# Mutating a nanobody against a PRC-barrel protein

The target was a PRC-barrel domain containing protein from *Dactylosporangium*.

Target sequence: MFTDPYQVWQWRTGTDTAVATGTRDLGGFRVEAADRFVGTVDDSSSVLGTTCLVVDNDPWIPGRKMILPAGTVDDVDCAGRTVHLDRTSDQIRESPDYDPTTFARPHYYDQVAHYFAGTYRR

Starting nanobody, numbered sequentially rather than by an antibody scheme: EVKLVESGGGLVQPGGSLRLSCAASGSTSIPIAMGWYRQTPGKQRDLVADILSSGTANYGDSVKGRFTISRDNTKNTVYLQMNSLKPEDTAVYYCYGFLKGPIFYWGQGTQVTVSS

Predicted complex (target, then binder):
């Protein structure tokens, strides 16, 4: 079932319970956009919460990190240690950057939500 | 349920000092970030200062050098020492907390008034 795009901070229906509740650590998983590999889940991602991932875009975009709302995740392949997105690499490239010194601000999370929700409109 | 309890606001003369406190209750986790925003009527909330659980602090440009933020992780409490207060610092000061994203917690606000 496709999730409401304006509920970007929610895992989609059918997501593995351990993933959705945050009891499975996704650190180090590969992240595949619809069209290509875009990086790995950062090891610190689980500390930030259960409804988003911090993605390290290295080596695709060196030194770049971003926050990925759970609602953009199409599937989590735990056996293959891979997170599959239904957004494209261009959409990931254009998303707001993650700054580990300033990330915990309400404005940043609003910015991320507005950006990704906008990618689902047509 | 997480609650933020603020204290320390009030009326003070220009050049004076106040110390604000904000304690987070209802959580067993150390908040990743705590801090303060302020708002005057008709304006957006502006960052005053925030501090990460690591101790990294950030300040708004208008308060650098006059305000100092600190935290006590054992009490889940953040403090804002406000020195050399100016009439322009008059505002409602809101504590905020970030335990796990994307949800932010806010206090009820405390009035700071700088006036002779």
């Amino acid at each position: 079932m496709f999730t409401d795009p304006y509920q970007v901070w929610q895992w989609r229906t059918g997501t593995d319970t351990a993933v959705a509740t945050g009891t499975r650590d996704l650190g180090g998983f590969r992240v595949e956009a619809a069209d290509r590999f875009v990086g790995t889940v950062d090891d610190s991602s689980s500390v930030l919460g259960t409804t988003c991932l911090v993605v390290d875009n290295d080596p695709w975009i060196p030194g770049r990190k971003m926050i990925l709302p759970a609602g953009t995740v199409d599937d989590v392949d735990c056996a293959g240690r891979t997170v599959h997105l239904d957004r494209t690499s261009d959409q990931i490239r254009e998303s707001p950057d993650y700054d580990p010194t300033t990330f915990a601000r309400p404005h940043y999370y609003d910015q991320v939500a507005h950006y990704f929700a906008g990618t689902y409109r047509r | 349920e997480v609650k933020l309890v603020e204290s320390g606001g009030g009326l003070v003369q220009p050049g004076g000092s106040l110390r604000l406190s904000c304690a987070a209750s209802g959580s067993t986790s150390i908040p990743i970030a705590m801090g303060w925003y302020r708002q005057t009527p008709g304006k957006q909330r502006d960052l005053v200062a925030d501090i990460l659980s690591s101790g990294t602090a950030n300040y708004g440009d208008s308060v650098k050098g006059r305000f100092t933020i600190s935290r006590d992780n054992t009490k889940n409490t953040v403090y804002l020492q406000m020195n050399s207060l100016k009439p322009e610092d008059t505002a409602v000061y809101y504590c905020y907390g970030f335990l796990k994203g994307p949800i932010f917690y806010w206090g009820q606000g405390t009035q700071v008034t700088v006036s002779s």

All structures and effects were computed, so each outcome reflects a prediction and not an assay.

## 1. Y96→Q and F104→D

Compared with the starting design, the first reference, the binder carrying Y96→Q and F104→D showed a large loss of predicted affinity. In CDR3, Y96 had hydrogen-bonded to the backbone of target A104, while F104 had lain against target A104, R105, P106 and Y109. The variant could not be placed reliably. Losing aromatic surface probably hurt, but the two mutations could not be separated.

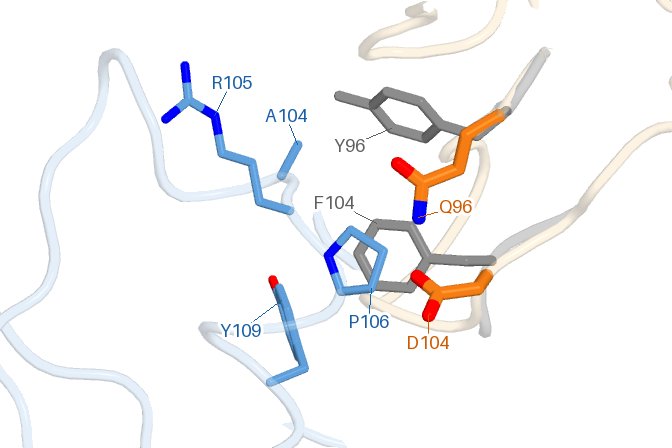
Y96→Q and F104→D overlaid on the earlier pose near target A104, R105, P106 and Y109, with old side chains gray, new ones orange and target residues blue. In every panel, a dashed line is a polar contact in that particular model; the description keeps to bonds found in a majority of the models.

## 2. D50→G and F104→G

For D50→G with F104→G, the computed verdict was a large loss. Glycines removed both the salt bridge from CDR2 residue D50 to target R105 and the ring at binder position 104. No trustworthy pose emerged, and either loss could have been responsible.

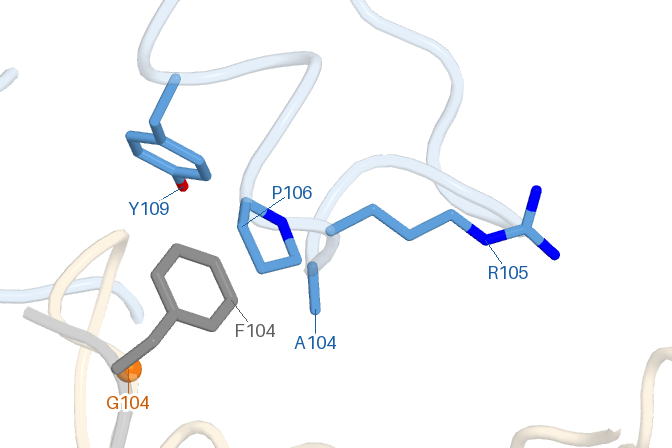
F104→G overlaid on the earlier pose beside target A104, R105, P106 and Y109.

## 3. F98→Y and F104→Y

The pair F98→Y and F104→Y was strongly unfavorable for predicted binding. F98, in CDR3, had rested against target F103, A104 and Y109. Each mutation added only a hydroxyl, yet the binding mode became uncertain. At least one site may have lacked room or a partner for that polar group.

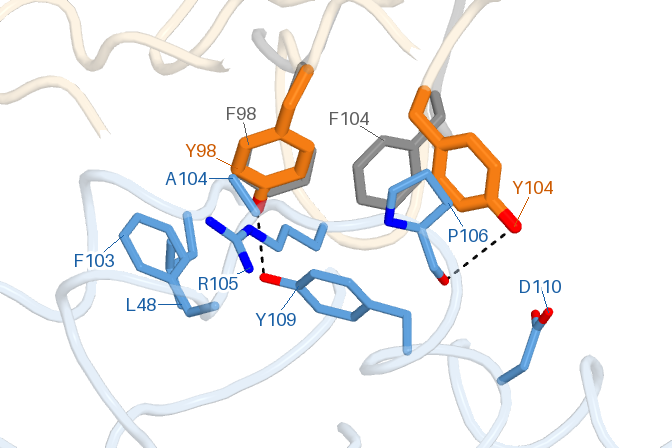
F98→Y and F104→Y with target residues including F103, A104, P106 and Y109.

## 4. D50→Y and F98→M

The D50→Y and F98→M mutations enhanced predicted affinity and formed the new reference. Y50 gave up the salt bridge to target R105, instead hydrogen-bonding to the backbone of target T101 and lying against A104. M98 kept the phenylalanine's partners with a more flexible nonpolar side chain.

Elsewhere, binder L52 met target F103, K100 met target V47, and G101 gained a backbone hydrogen bond with target T50, while P102 lost target W9. The fit may have improved overall, but neither mutation could be credited alone.

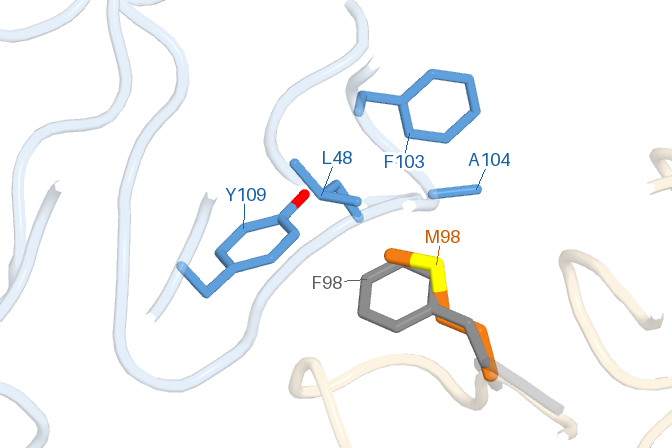
F98→M beside target L48, F103, A104 and Y109.

## 5. L52→D and K100→F

With L52→D and K100→F, predicted binding appeared essentially unaffected, and neither was kept. In CDR2, D52 still touched target F103. In CDR3, F100 retained target V47 and G49 and added L48, but lost the lysine's contact with T50 and its hydrogen bond to the S46 backbone. Both positions may have been tolerant, or their effects may have cancelled.

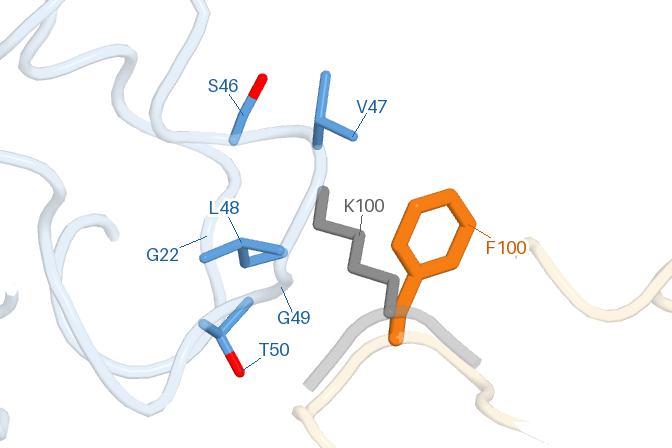
K100→F beside target S46, V47, L48, G49 and T50.

## 6. P102→W

Against the reference, the binder carrying P102→W gained predicted affinity, and the mutation was carried forward. This CDR3 proline had touched only target Y109. Tryptophan also reached target W9, L48, C52, F103 and Y108, suggesting that its broad ring filled a hydrophobic pocket that proline had left largely empty. That evidently outweighed losses nearby, including the contact between binder M98 and target Y109.

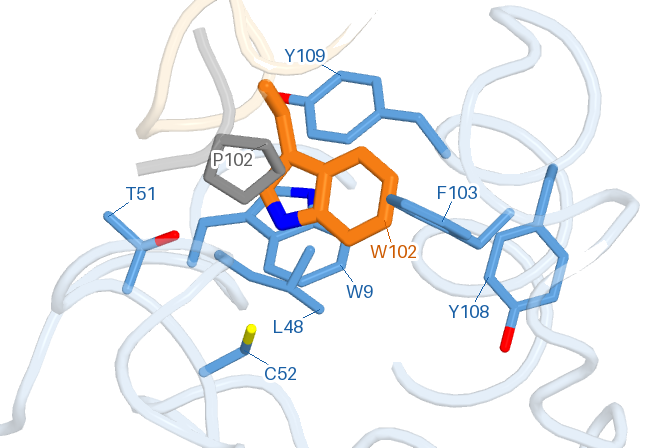
P102→W among target W9, L48, C52, F103, Y108 and Y109.

## 7. I32→L

The computed verdict on I32→L was a loss, so isoleucine stayed. This CDR1 residue had contacted target F103, whereas leucine touched target V47 instead. Because the two are isomers, shape probably mattered more than hydrophobicity.

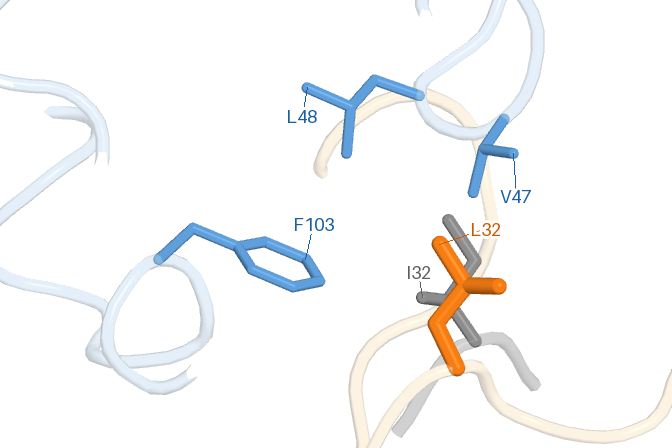
I32→L near target V47, L48 and F103.

## 8. L52→F

L52→F was strongly unfavorable for predicted binding and was discarded. Leucine had sat against target F103, but with phenylalanine no dependable complex was found. Since the smaller aspartate had been tolerated in step 5, crowding was a plausible cause.

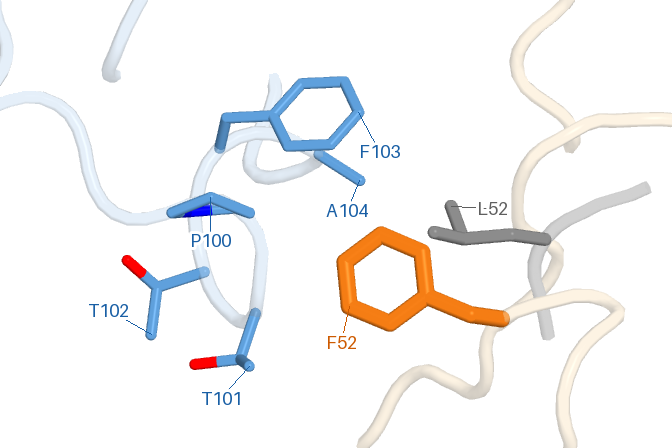
L52→F near target P100, T101, T102, F103 and A104.

## 9. W102→G

The W102→G mutation sharply reduced predicted affinity. Glycine removed the ring that had reached between target W9, L48, F103 and the helical tyrosines Y108 and Y109, and the pose became unreliable. Proline had supported a pose here, so both an emptied pocket and a floppier CDR3 may have contributed.

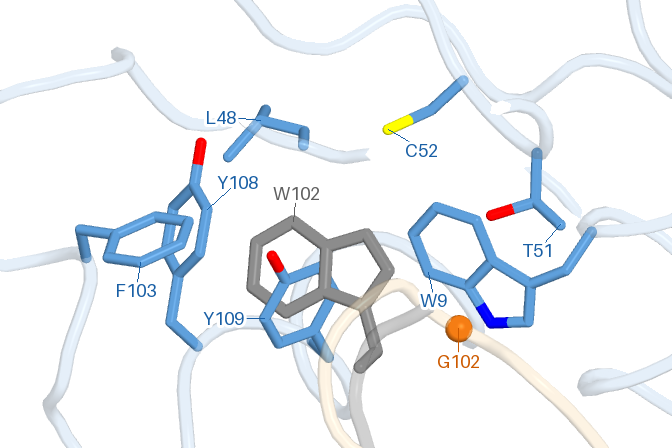
W102→G among target W9, L48, C52, F103, Y108 and Y109.

## 10. N58→L and K100→P

In the presence of N58→L and K100→P, predicted binding appeared enhanced, and the pair entered the reference. In CDR2, L58 traded asparagine's hydrogen bond to the target T101 backbone for packing against target T101 and T102, whose methyl groups could suit leucine. P100 only grazed target V47, L48 and G49, so any benefit from it may have come from stiffening CDR3. Neither mutation was tested alone.

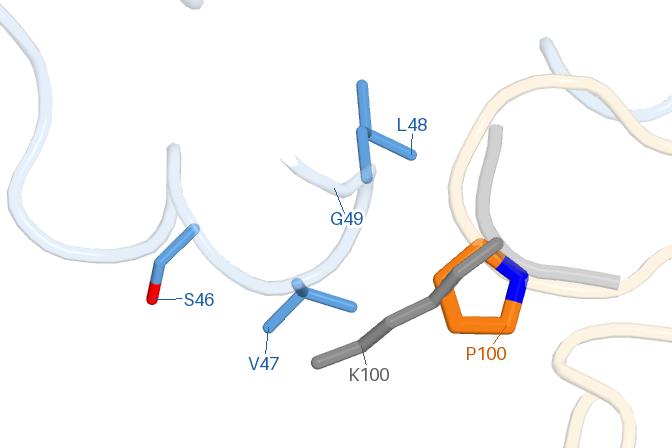
K100→P beside target S46, V47, L48 and G49.

## 11. Y50→D and L58→N

Relative to the reference, the binder carrying Y50→D and L58→N showed little change in predicted affinity, and the pair was not adopted. Y50 had hydrogen-bonded to the backbone of target T101, T102 and A104. Restoring the starting residues brought back the salt bridge from D50 to target R105 and the hydrogen bond from N58 to the target T101 backbone. CDR2 thus seemed to have two comparable ways of holding this loop, hinting that M98 and P100 had contributed to the earlier gains.

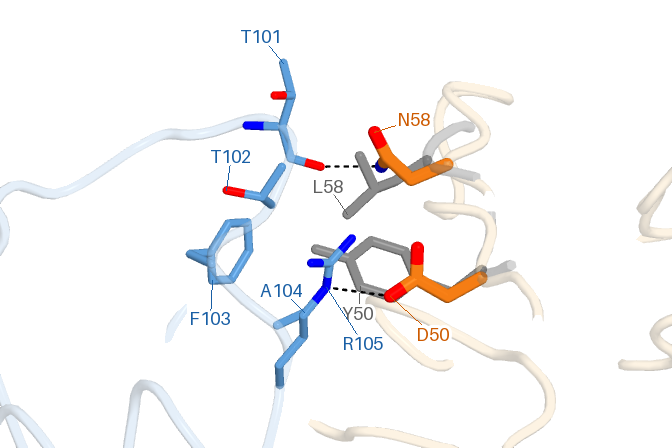
Y50→D and L58→N along target residues T101 to R105.

## 12. I32→L and Y50→D

For I32→L with Y50→D, the computed verdict was a loss, and the reference stood. L32 kept target L48 and F103 and added V47, while D50 exchanged tyrosine's backbone hydrogen bonds for the salt bridge to target R105. Binder W102 lost target L48, but that had also happened harmlessly in step 11. Step 7 made leucine a likely culprit, although its contacts here did not show why.

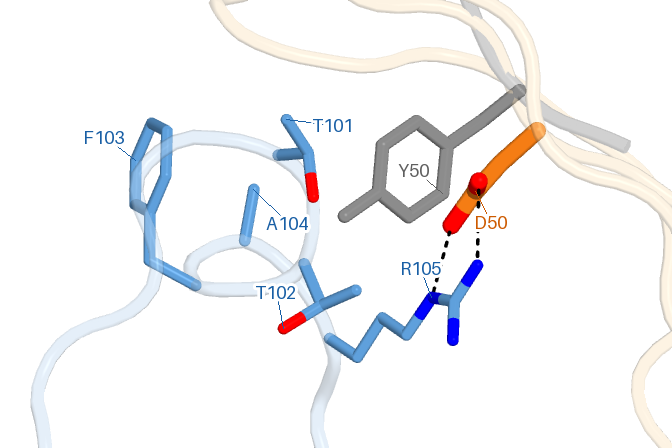
Y50→D along target residues T101 to R105.

## 13. L58→S

L58→S was strongly unfavorable for predicted binding. Serine hydrogen-bonded to the target T101 backbone but lost leucine's packing against T101 and T102, and binder Y50 lost its bond to target A104. Asparagine had made the same kind of bond and fared acceptably, so serine may simply have been too small.

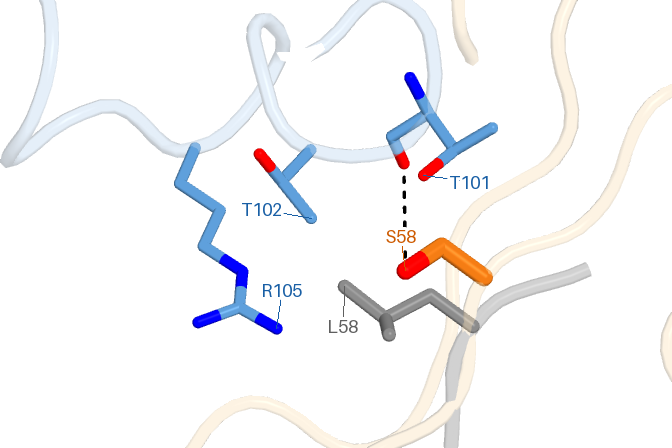
L58→S near target T101, T102 and R105.

## 14. F104→G

The F104→G mutation greatly reduced predicted affinity. Without the ring that had covered target R105, P106 and Y109, the binder had no well-defined placement. This single mutation suggested that F104 was an anchor, and that its removal could have sufficed to explain step 2.

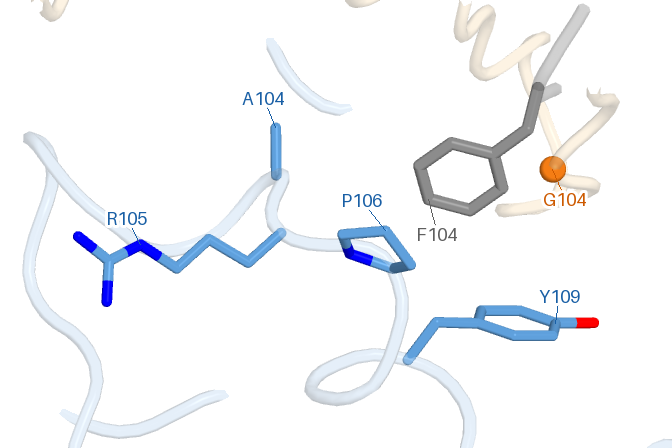
F104→G beside target A104, R105, P106 and Y109.

## 15. L58→E and P100→E

With L58→E and P100→E, predicted binding appeared greatly diminished, and no credible pose remained. The glutamates put negative charge where the binder had faced uncharged target residues, T101 and T102 at one site and V47 to G49 at the other. Desolvating either carboxylate may have been costly.

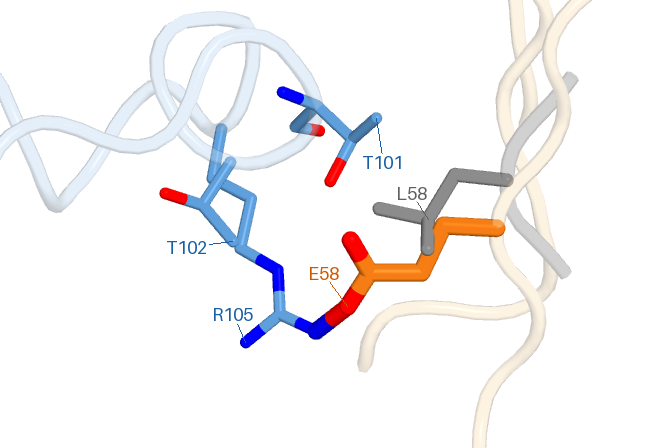
L58→E near target T101, T102 and R105.

## 16. L52→W and T56→S

Compared with the reference, the binder carrying L52→W and T56→S showed a large loss of predicted affinity. L52 had contacted target F103, while T56, also in CDR2, had only brushed target T101. The variant could not be positioned with confidence. As in step 8, a bulky ring at position 52 probably crowded the interface, though serine's share was unknown.

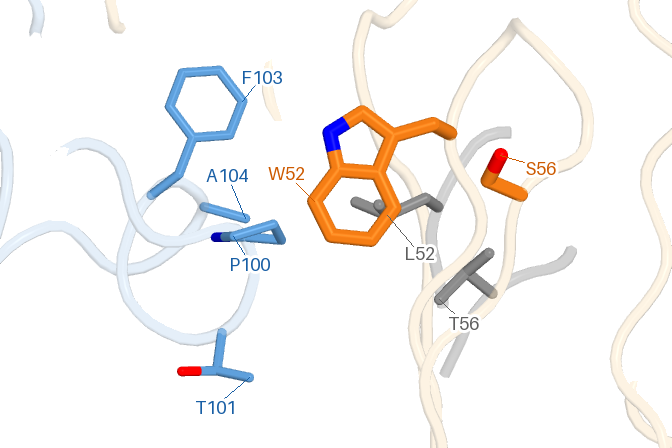
L52→W and T56→S near target P100, T101, F103 and A104.

## The final design and what the target favored

The best design was the reference from step 10, carrying D50→Y, N58→L, F98→M, K100→P and P102→W. It was predicted to bind far better than the starting nanobody, with moderate confidence in its interface.

Final sequence: EVKLVESGGGLVQPGGSLRLSCAASGSTSIPIAMGWYRQTPGKQRDLVAYILSSGTALYGDSVKGRFTISRDNTKNTVYLQMNSLKPEDTAVYYCYGMLPGWIFYWGQGTQVTVSS

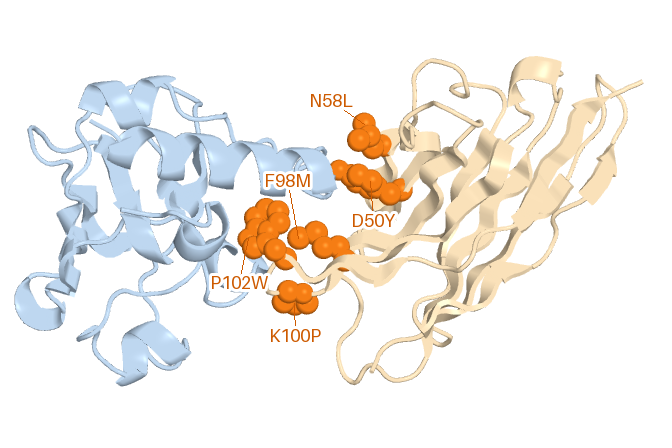
The final complex, with the target pale blue, the binder pale orange and side chains that differ from the start shown as orange spheres.

The predictions favored two aromatic anchors in CDR3: W102 in the pocket lined by target W9, L48, C52, I67, F103, Y108 and Y109, and F104 across target R105, P106 and Y109. Around target F103, they favored binder I32, M98 and a modestly sized residue such as L52. Binder Y96 and G101 supplied hydrogen bonds to the target backbone, though neither was tested alone.

Along target T101 to R105, the predictions accepted either Y50 with L58 or D50 with N58 on the binder. Position 100 accommodated several residues, with proline in the best design. The binder changes to avoid were glycine at either anchor, large rings at 52, leucine at 32 and serine at 58. Evidence from paired mutations also argued, less firmly, against tyrosines at 98 and 104 and glutamates at 58 and 100.